Nanobody design against the zinc chelation protein SecC from Brevibacillus laterosporus

Target sequence, possibly a single domain: MLHKYIDLDLTWDNENYITTAHNIVKNMQADYKPDTIAAAINLWHKYAHATHPVIRKAGIIEASIEYSIATIMDIPITQAALASKYNVSAGTISKRVQDMLDNDWFTEQTTS

Starting nanobody sequence: EVQLVESGGGLVQAGGSLRLSCVASGITLSKQIMAWYRQPPGNERDWVATIIGTMILYADSVKGRFTVSRDNAKNTLYLQMNSLEPEDTATYYCWDAFKKIWGQGTLVTVSS

Folding the sequences together gives this model.
């Protein structure tokens, strides 16, 4: 169960990050396979622990995670569609997705 | 231009192991989001794993049996496949999510 996975198996630095993870499940469960949603939660968990983002508006992270995981898994979706779904601008999604999928911060932490 | 060349496929007995390689040219692998996919005979391509910097996401069907690694000096992505089963029989592809480029594939046949 993904809600139990979020609450019991993962450790979060901030209660807002937990809320965002539950929103990811809620927003994706109608359209995506459970394995895809699990990958989205793992991406958010890793990103949140690496960068400690400030969540200024609900929906930005959720839209950006959905677009990021769809891109990773070659699932067709547009930033415009997600901007409409989450009531955020496509430009805001684009900037956050670029930050999430730009692996310079992953590379500096672990690679030679 | 950008090229991805997979190798290391072949015939292997159930329970055996293989290591696949994907050599990249025209890109720096550590700056990309790379994935392994597989296409069983007569079926659609299935997602296997994705690497983003040092974060690795696995499909549930391969978790614990397959391991992705990267050698940045050789610009090469690896897929170590252990405990192979006949249902792992497929053509395995390397994928660059940013460039939208597939390799040519390498065939893995797992006999019972």
């Amino acid at each position: 169960m993904l809600h139990k996975y979020i609450d019991l198996d993962l450790t979060w630095d901030n209660e807002n990050y937990i809320t965002t993870a539950h929103n990811i499940v809620k927003n994706m469960q109608a359209d995506y396979k459970p394995d895809t949603i699990a990958a989205a939660i793992n991406l958010w968990h890793k990103y949140a622990h690496a960068t400690h983002p400030v969540i200024r508006k609900a929906g930005i992270i959720e839209a950006s995670i959905e677009y990021s995981i769809a891109t990773i898994m070659d699932i067709p979706i547009t930033q415009a569609a997600l901007a409409s779904k989450y009531n955020v601008s496509a430009g805001t999604i684009s900037k956050r997705v670029q930050d999430m999928l730009d692996n310079d911060w992953f590379t500096e932490q672990t690679t030679s | 231009e950008v090229q991805l060349v997979e190798s290391g496929g072949g015939l292997v007995q159930a329970g055996g192991s293989l290591r696949l390689s994907c050599v990249a040219s025209g890109i720096t692998l550590s700056k990309q989001i790379m994935a392994w996919y597989r296409q069983p005979p007569g079926n659609e391509r299935d997602w296997v794993a994705t690497i983003i910097g040092t974060m690795i996401l696995y499909a549930d069907s391969v978790k614990g049996r397959f391991t992705v690694s990267r050698d940045n000096a050789k610009n090469t992505l690896y897929l170590q496949m252990n405990s192979l089963e006949p249902e792992d029989t497929a053509t395995y592809y390397c994928w660059d999510a940013f460039k939208k480029i597939w390799g040519q594939g390498t065939l893995v046949t797992v006999s019972s």

The site is largely helical. Initially, the binder's CDR2 rests against target Asn42, Leu43, Lys46, Ile72 and Phe106. CDR1 meets target Leu101 and Asn103, the framework target Asp35 and Met73, and CDR3 target Asp74.

All structures here are modeled, and the binding outcomes are predictions rather than measurements. Numbering is sequential along each chain, and residues are the binder's unless assigned to the target. Each step modifies the parent sequence, the best design so far.

Step 1. Aspartate in place of Thr54 (CDR2), with leucine in place of Phe98 (CDR3), is predicted to stabilize the complex. Thr54 only grazes target Phe106, whereas Asp54 forms a salt bridge with target Lys46, though it also lies against the like-charged target Glu108. Position 98 stays marginal, and Ile52 loses contact with target Ile72. The bridge may explain the gain, but neither replacement is tested alone. Both carry forward.

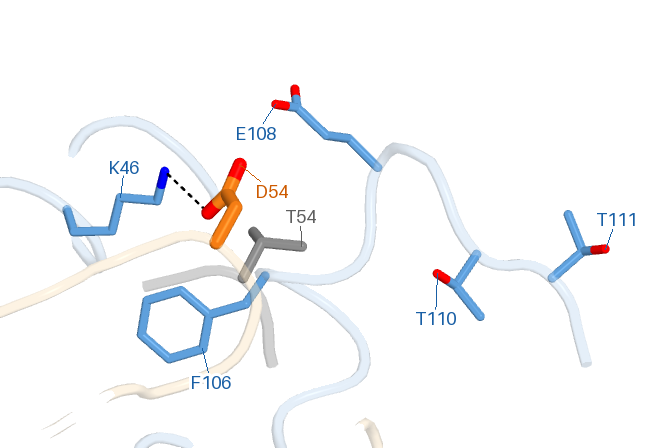
Aspartate (orange) in place of Thr54 (gray), with target residues including Lys46, Phe106 and Glu108 in blue. Only one of the repeated predictions is pictured each time, with dashes for its possible hydrogen bonds; the text goes by what most predictions agree on, which may be fewer bonds.

Step 2. In this model, aspartate in place of Ser30 (CDR1) and proline in place of Ala97 (CDR3) appear to leave the nanobody worse at binding. Pro97 sits more firmly against target Ile72 than alanine does, but Trp95 loses that contact, and position 30 gives up its backbone hydrogen bond to target Asn103. These losses plausibly outweigh the new packing.

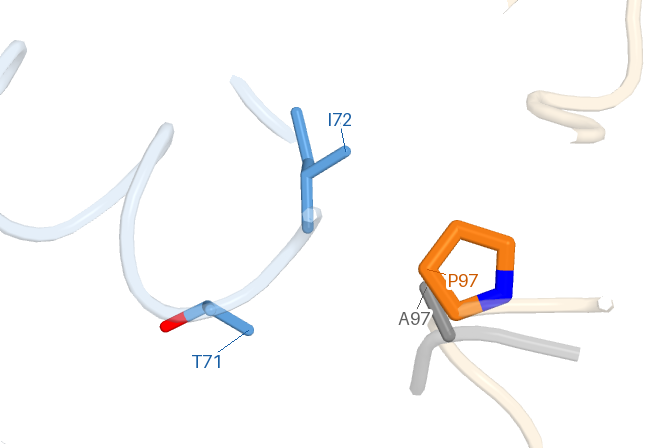
Proline in place of Ala97, with target Thr71 and Ile72.

Step 3. With arginine in place of Ile33 (CDR1) and leucine in place of Ala59 (CDR2), predicted affinity is far lower than for the parent sequence. Ile33 lies against target Leu101, while Ala59 just brushes target Asp35. The variant cannot be placed reliably, so the cost of bringing a charge to a nonpolar contact is only a possible explanation.

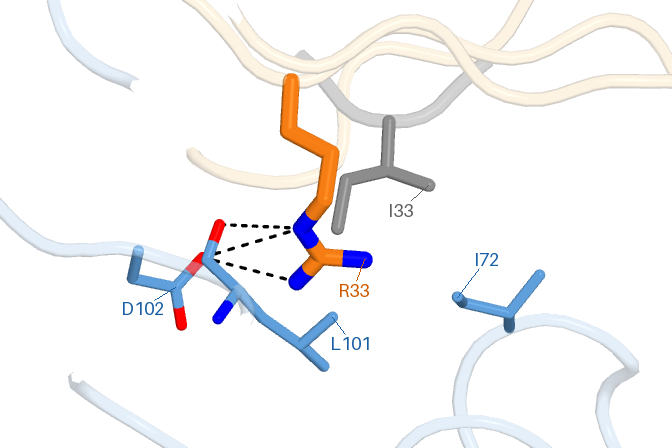
Arginine in place of Ile33, with target Ile72, Leu101 and Asp102.

Step 4. Tyrosine in place of Lys31 (CDR1), with methionine in place of Ile52 (CDR2), destabilizes the modeled complex. In the parent sequence, Lys31 makes a backbone hydrogen bond to target Asn103, and Ile52 contacts target Phe106. Either could be disturbed, but the variant's position is too uncertain to tell.

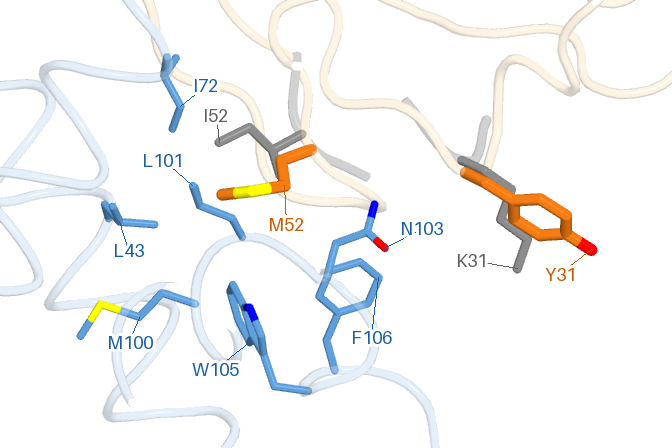
Tyrosine and methionine in place of Lys31 and Ile52, with target Asn103, Trp105 and Phe106.

Step 5. Leucine in place of Lys31 and glutamate in place of Asp54 appear to make a worse binder in the model. No dependable arrangement emerges. Glutamate keeps the charge that pairs with target Lys46, so its extra length or the change beside target Asn103 may be responsible.

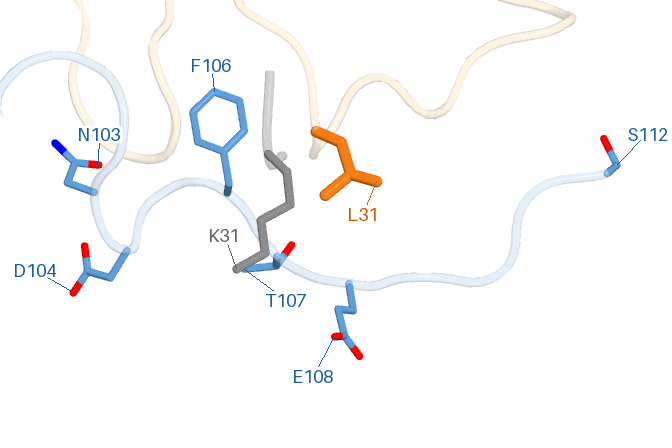
Leucine in place of Lys31, with target Asn103, Phe106 and Thr107.

Step 6. With leucine in place of Met55 (CDR2), predicted affinity is higher. Leucine keeps methionine's contacts with target Leu43 and Lys46 but drops target Phe106, so contacts alone do not explain the gain. A less flexible side chain may lose less freedom on binding. Leu55 joins the parent sequence.

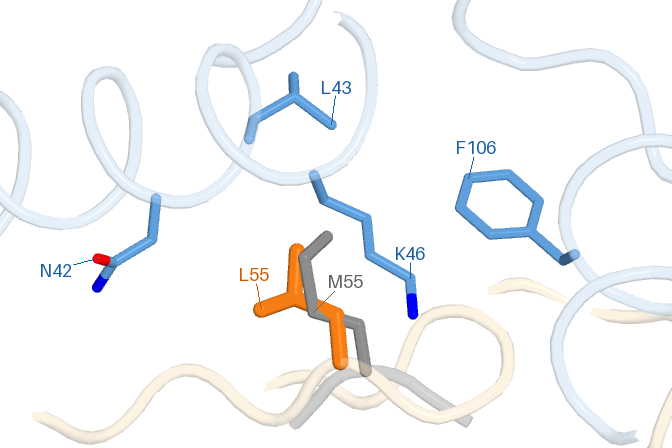
Leucine in place of Met55, with target Asn42, Leu43, Lys46 and Phe106.

Step 7. Histidine in place of Leu55, with asparagine in place of Lys100 (CDR3), is predicted to destabilize the complex greatly. The pair removes an aliphatic side chain from target Leu43 and Lys46, and the charge that bridges to target Asp74. Both could matter, although the variant's own contacts are unresolved.

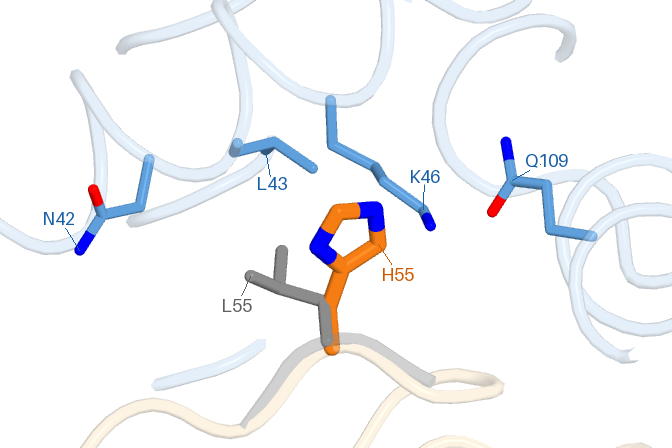
Histidine in place of Leu55, overlaid on the parent's pose, with target Asn42, Leu43 and Lys46.

Step 8. In this model, leucine in place of Ile52 and phenylalanine in place of Leu57 (CDR2) appear to leave the nanobody far better at binding. Leu52 reaches target Trp105 as well as Phe106. Position 57 keeps target Ala39 and trades target Asn42 for Ile69 and Ile72, nonpolar partners that should suit a ring. The binder shifts: Ile33 gains target Phe106, and framework Trp47 meets target Asp74 and hydrogen-bonds to the target's Ile72 backbone. Tyr37 and Asp60 lose hydrogen bonds to target Met73 and Asp35, and Asp60 moves away from the latter's like charge. Both replacements are kept.

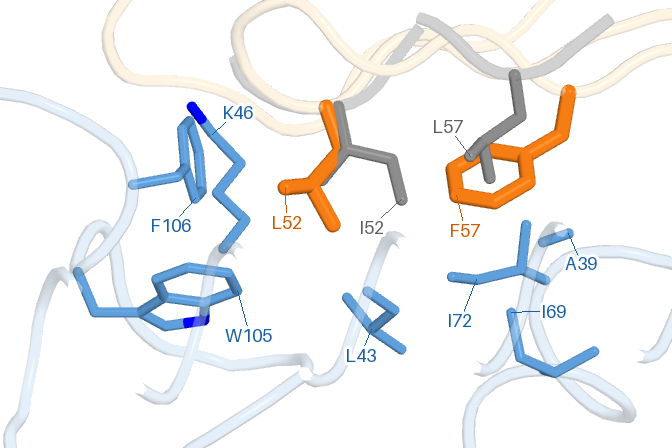
Leucine and phenylalanine in place of Ile52 and Leu57, with target Ala39, Ile69, Ile72, Trp105 and Phe106.

Step 9. With isoleucine in place of Thr28 (CDR1) and leucine in place of Ala97, computed affinity is higher. Position 28 has no lasting contact either way, but Leu97 reaches target Thr71, which the shorter alanine now misses. Tyr37 gains a hydrogen bond to target Asp74, and Thr50 one to the target's Ile72 backbone, suggesting a closer fit. Both replacements carry forward.

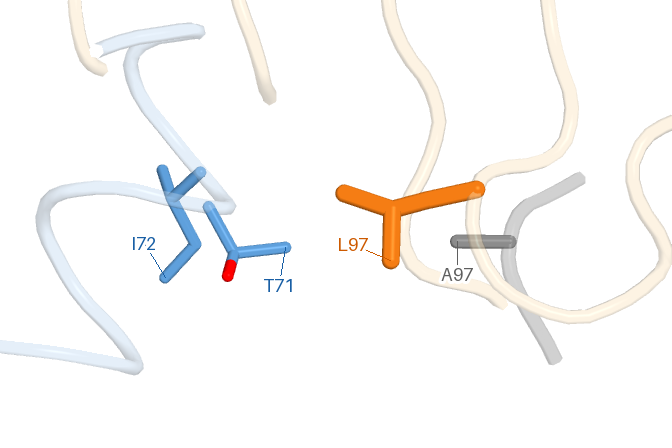
Leucine in place of Ala97, with target Thr71 and Ile72.

Step 10. Glutamine in place of Gly53 (CDR2), with threonine in place of Asp54, strongly destabilizes the predicted complex. Gly53 only skims target Phe106. In the shifted variant, Gln53 and Thr54 hydrogen-bond to target Tyr5 and Asp9, respectively. These bonds apparently cannot repay the lost salt bridge to target Lys46 and lost contacts with target Asp74, Trp105 and Thr107.

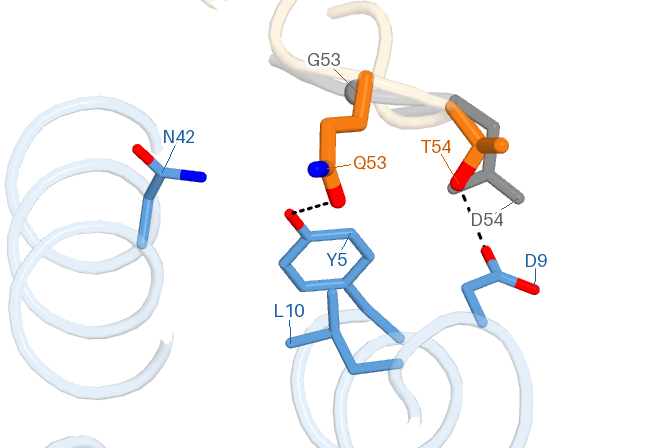
Glutamine and threonine in place of Gly53 and Asp54, with target Tyr5 and Asp9 and the parent overlaid on the new pose.

Step 11. Isoleucine in place of Phe57 appears to make a far worse binder in the model. It retains target Ala39 and Met73 but no longer reaches target Ile69 or Ile72. Contacts with target Asn42 and Asp102 also go, though Lys31 regains its backbone bond to target Asn103. This lone replacement isolates Phe57, whose broad ring probably spans a patch that isoleucine cannot.

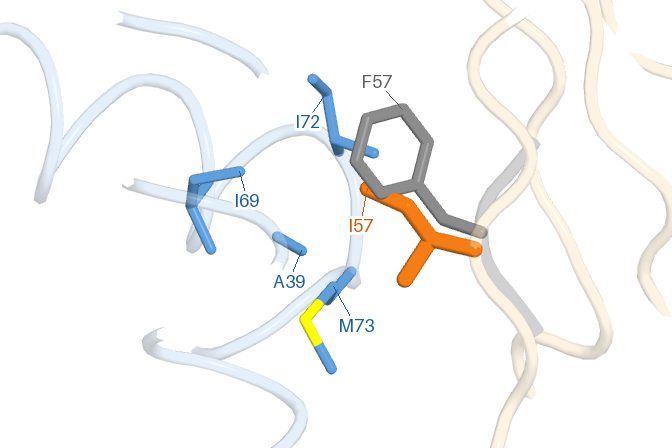
Isoleucine in place of Phe57, with target Ala39, Ile69, Ile72 and Met73.

Step 12. With aspartate in place of Leu52 and isoleucine in place of Phe57, expected affinity is far lower. The binder sits differently: position 52 leaves target Trp105 and Phe106 for target Asn42 and a salt bridge with target Lys46, while position 57 abandons its nonpolar patch for target Asp35. The bridge seems a poor exchange for hydrophobic burial.

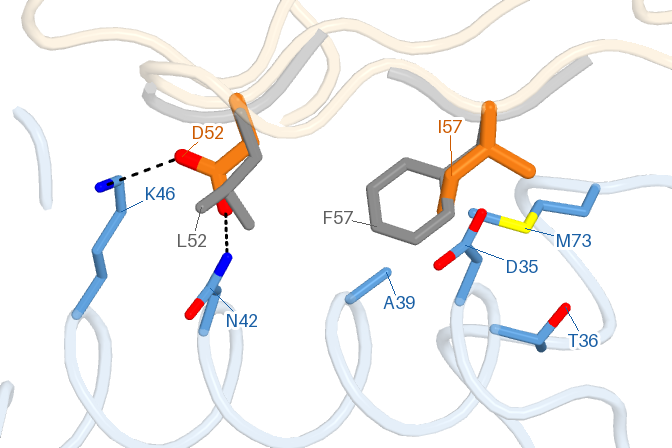
Aspartate and isoleucine in place of Leu52 and Phe57, with target Asp35, Asn42 and Lys46 and the parent overlaid on the new pose.

Step 13. Tryptophan in place of Gly53, with histidine in place of Leu98, greatly destabilizes the modeled complex. Trp53 hydrogen-bonds to target Asn103 and leans on target Phe106. His98 trades packing against target Leu101 and Asp102 for a hydrogen bond to the former's backbone. Contacts with target Asn42, Trp105 and Thr107 disappear, suggesting that the new bonds cost the surrounding fit.

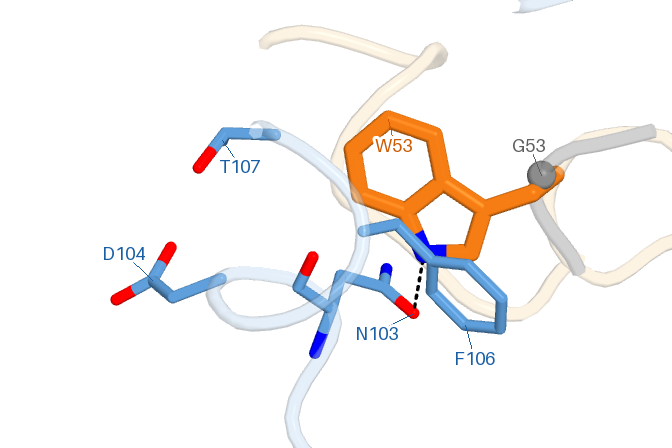
Tryptophan in place of Gly53, with target Asn103 and Phe106.

Step 14. In this model, phenylalanine in place of Leu55 and asparagine in place of Tyr58 (CDR2) appear to leave binding far weaker. Phe55 touches target Asn42, Leu43 and Lys46 just as leucine does, and position 58 loses only a glancing contact with target Met73. The contacts do not explain so large a drop.

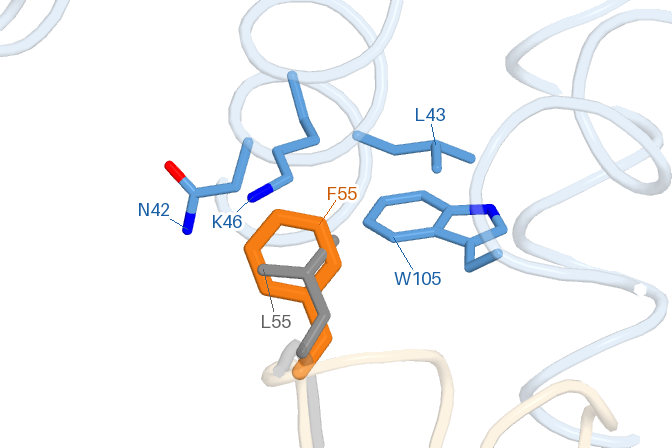
Phenylalanine in place of Leu55, with target Asn42, Leu43 and Lys46.

Step 15. With serine in place of Asp54 and arginine in place of Leu55, predicted affinity is far lower. Neither new residue holds a contact, and the binder shifts, losing Trp47's bond to target Ile72 and Leu52's contact with target Trp105. Removing an acid and adding a base beside target Lys46 plausibly turns attraction into repulsion.

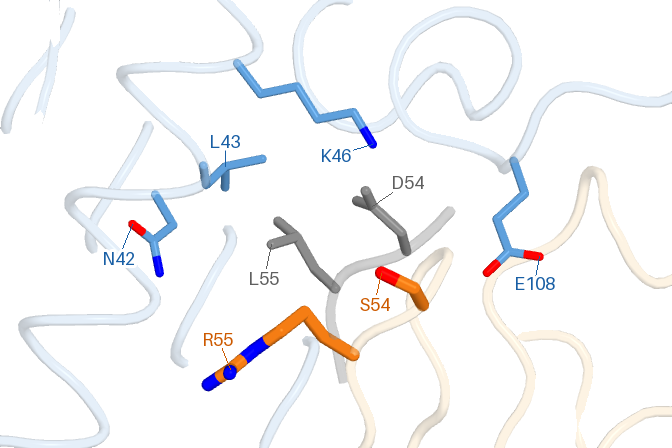
Serine and arginine in place of Asp54 and Leu55, with target Asn42, Leu43 and Lys46.

Step 16. Tyrosine in place of Lys31, with methionine in place of Phe57, is predicted to destabilize the complex sharply. Position 31 loses target Thr107, and Leu52 slips off target Trp105. Met57 keeps target Ala39, Ile72 and Met73 but misses target Ile69, as isoleucine does. The two replacements' effects cannot be separated.

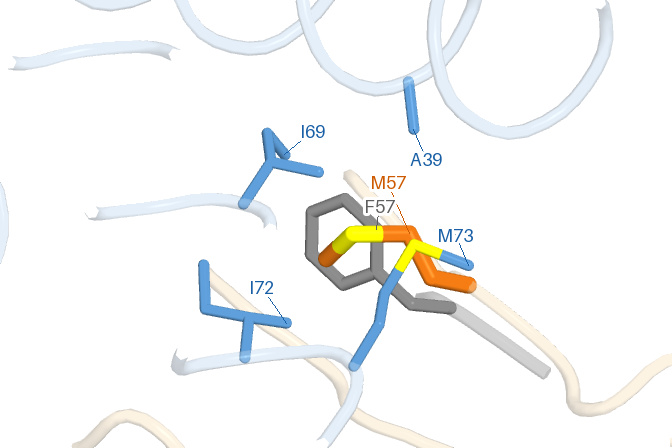
Methionine in place of Phe57, with target Ala39, Ile69, Ile72 and Met73.

The best design comes from step 9 and is predicted to bind far better than the start, with a confidently modeled interface. It carries Ile28, Leu52, Asp54, Leu55, Phe57, Leu97 and Leu98.

Final sequence: EVQLVESGGGLVQAGGSLRLSCVASGIILSKQIMAWYRQPPGNERDWVATILGDLIFYADSVKGRFTVSRDNAKNTLYLQMNSLEPEDTATYYCWDLLKKIWGQGTLVTVSS

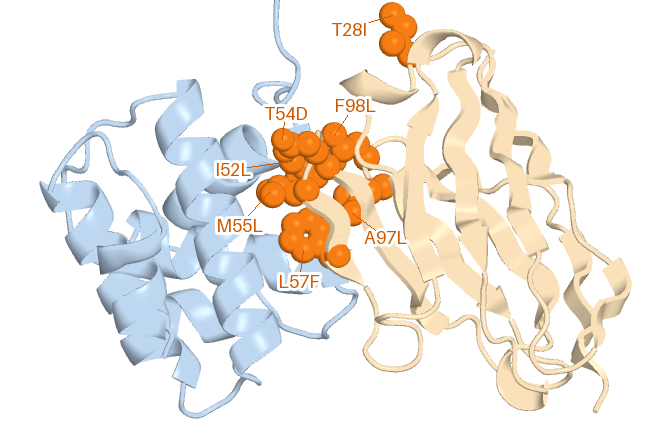
The final complex, with the target pale blue, the binder pale orange and side chains that differ from the start as orange spheres.

The predictions favor a mostly hydrophobic CDR2: phenylalanine at 57 across target Ala39, Ile69, Ile72 and Met73, leucine at 55 against target Asn42, Leu43 and Lys46, and leucine at 52 against target Trp105 and Phe106. Only the first two are supported by single replacements. Around this core, aliphatic Ile33, Leu97 and Leu98 cover target Thr71, Leu101 and Phe106. Asp54 pairs with target Lys46, and framework Asp60 and Lys63 with target Lys33 and Asp35. Tyr37, Trp47 and Thr50 supply hydrogen bonds to target Asp74 or the target's Ile72 backbone.

The predictions disfavor smaller, nonaromatic side chains at 57. On the weaker evidence of paired replacements, they also disfavor charge at 33, 52 or 55, rings at 55, bulk at 53, and giving up Lys31 or Asp54. New polar contacts do not appear to compensate for displaced hydrophobic packing.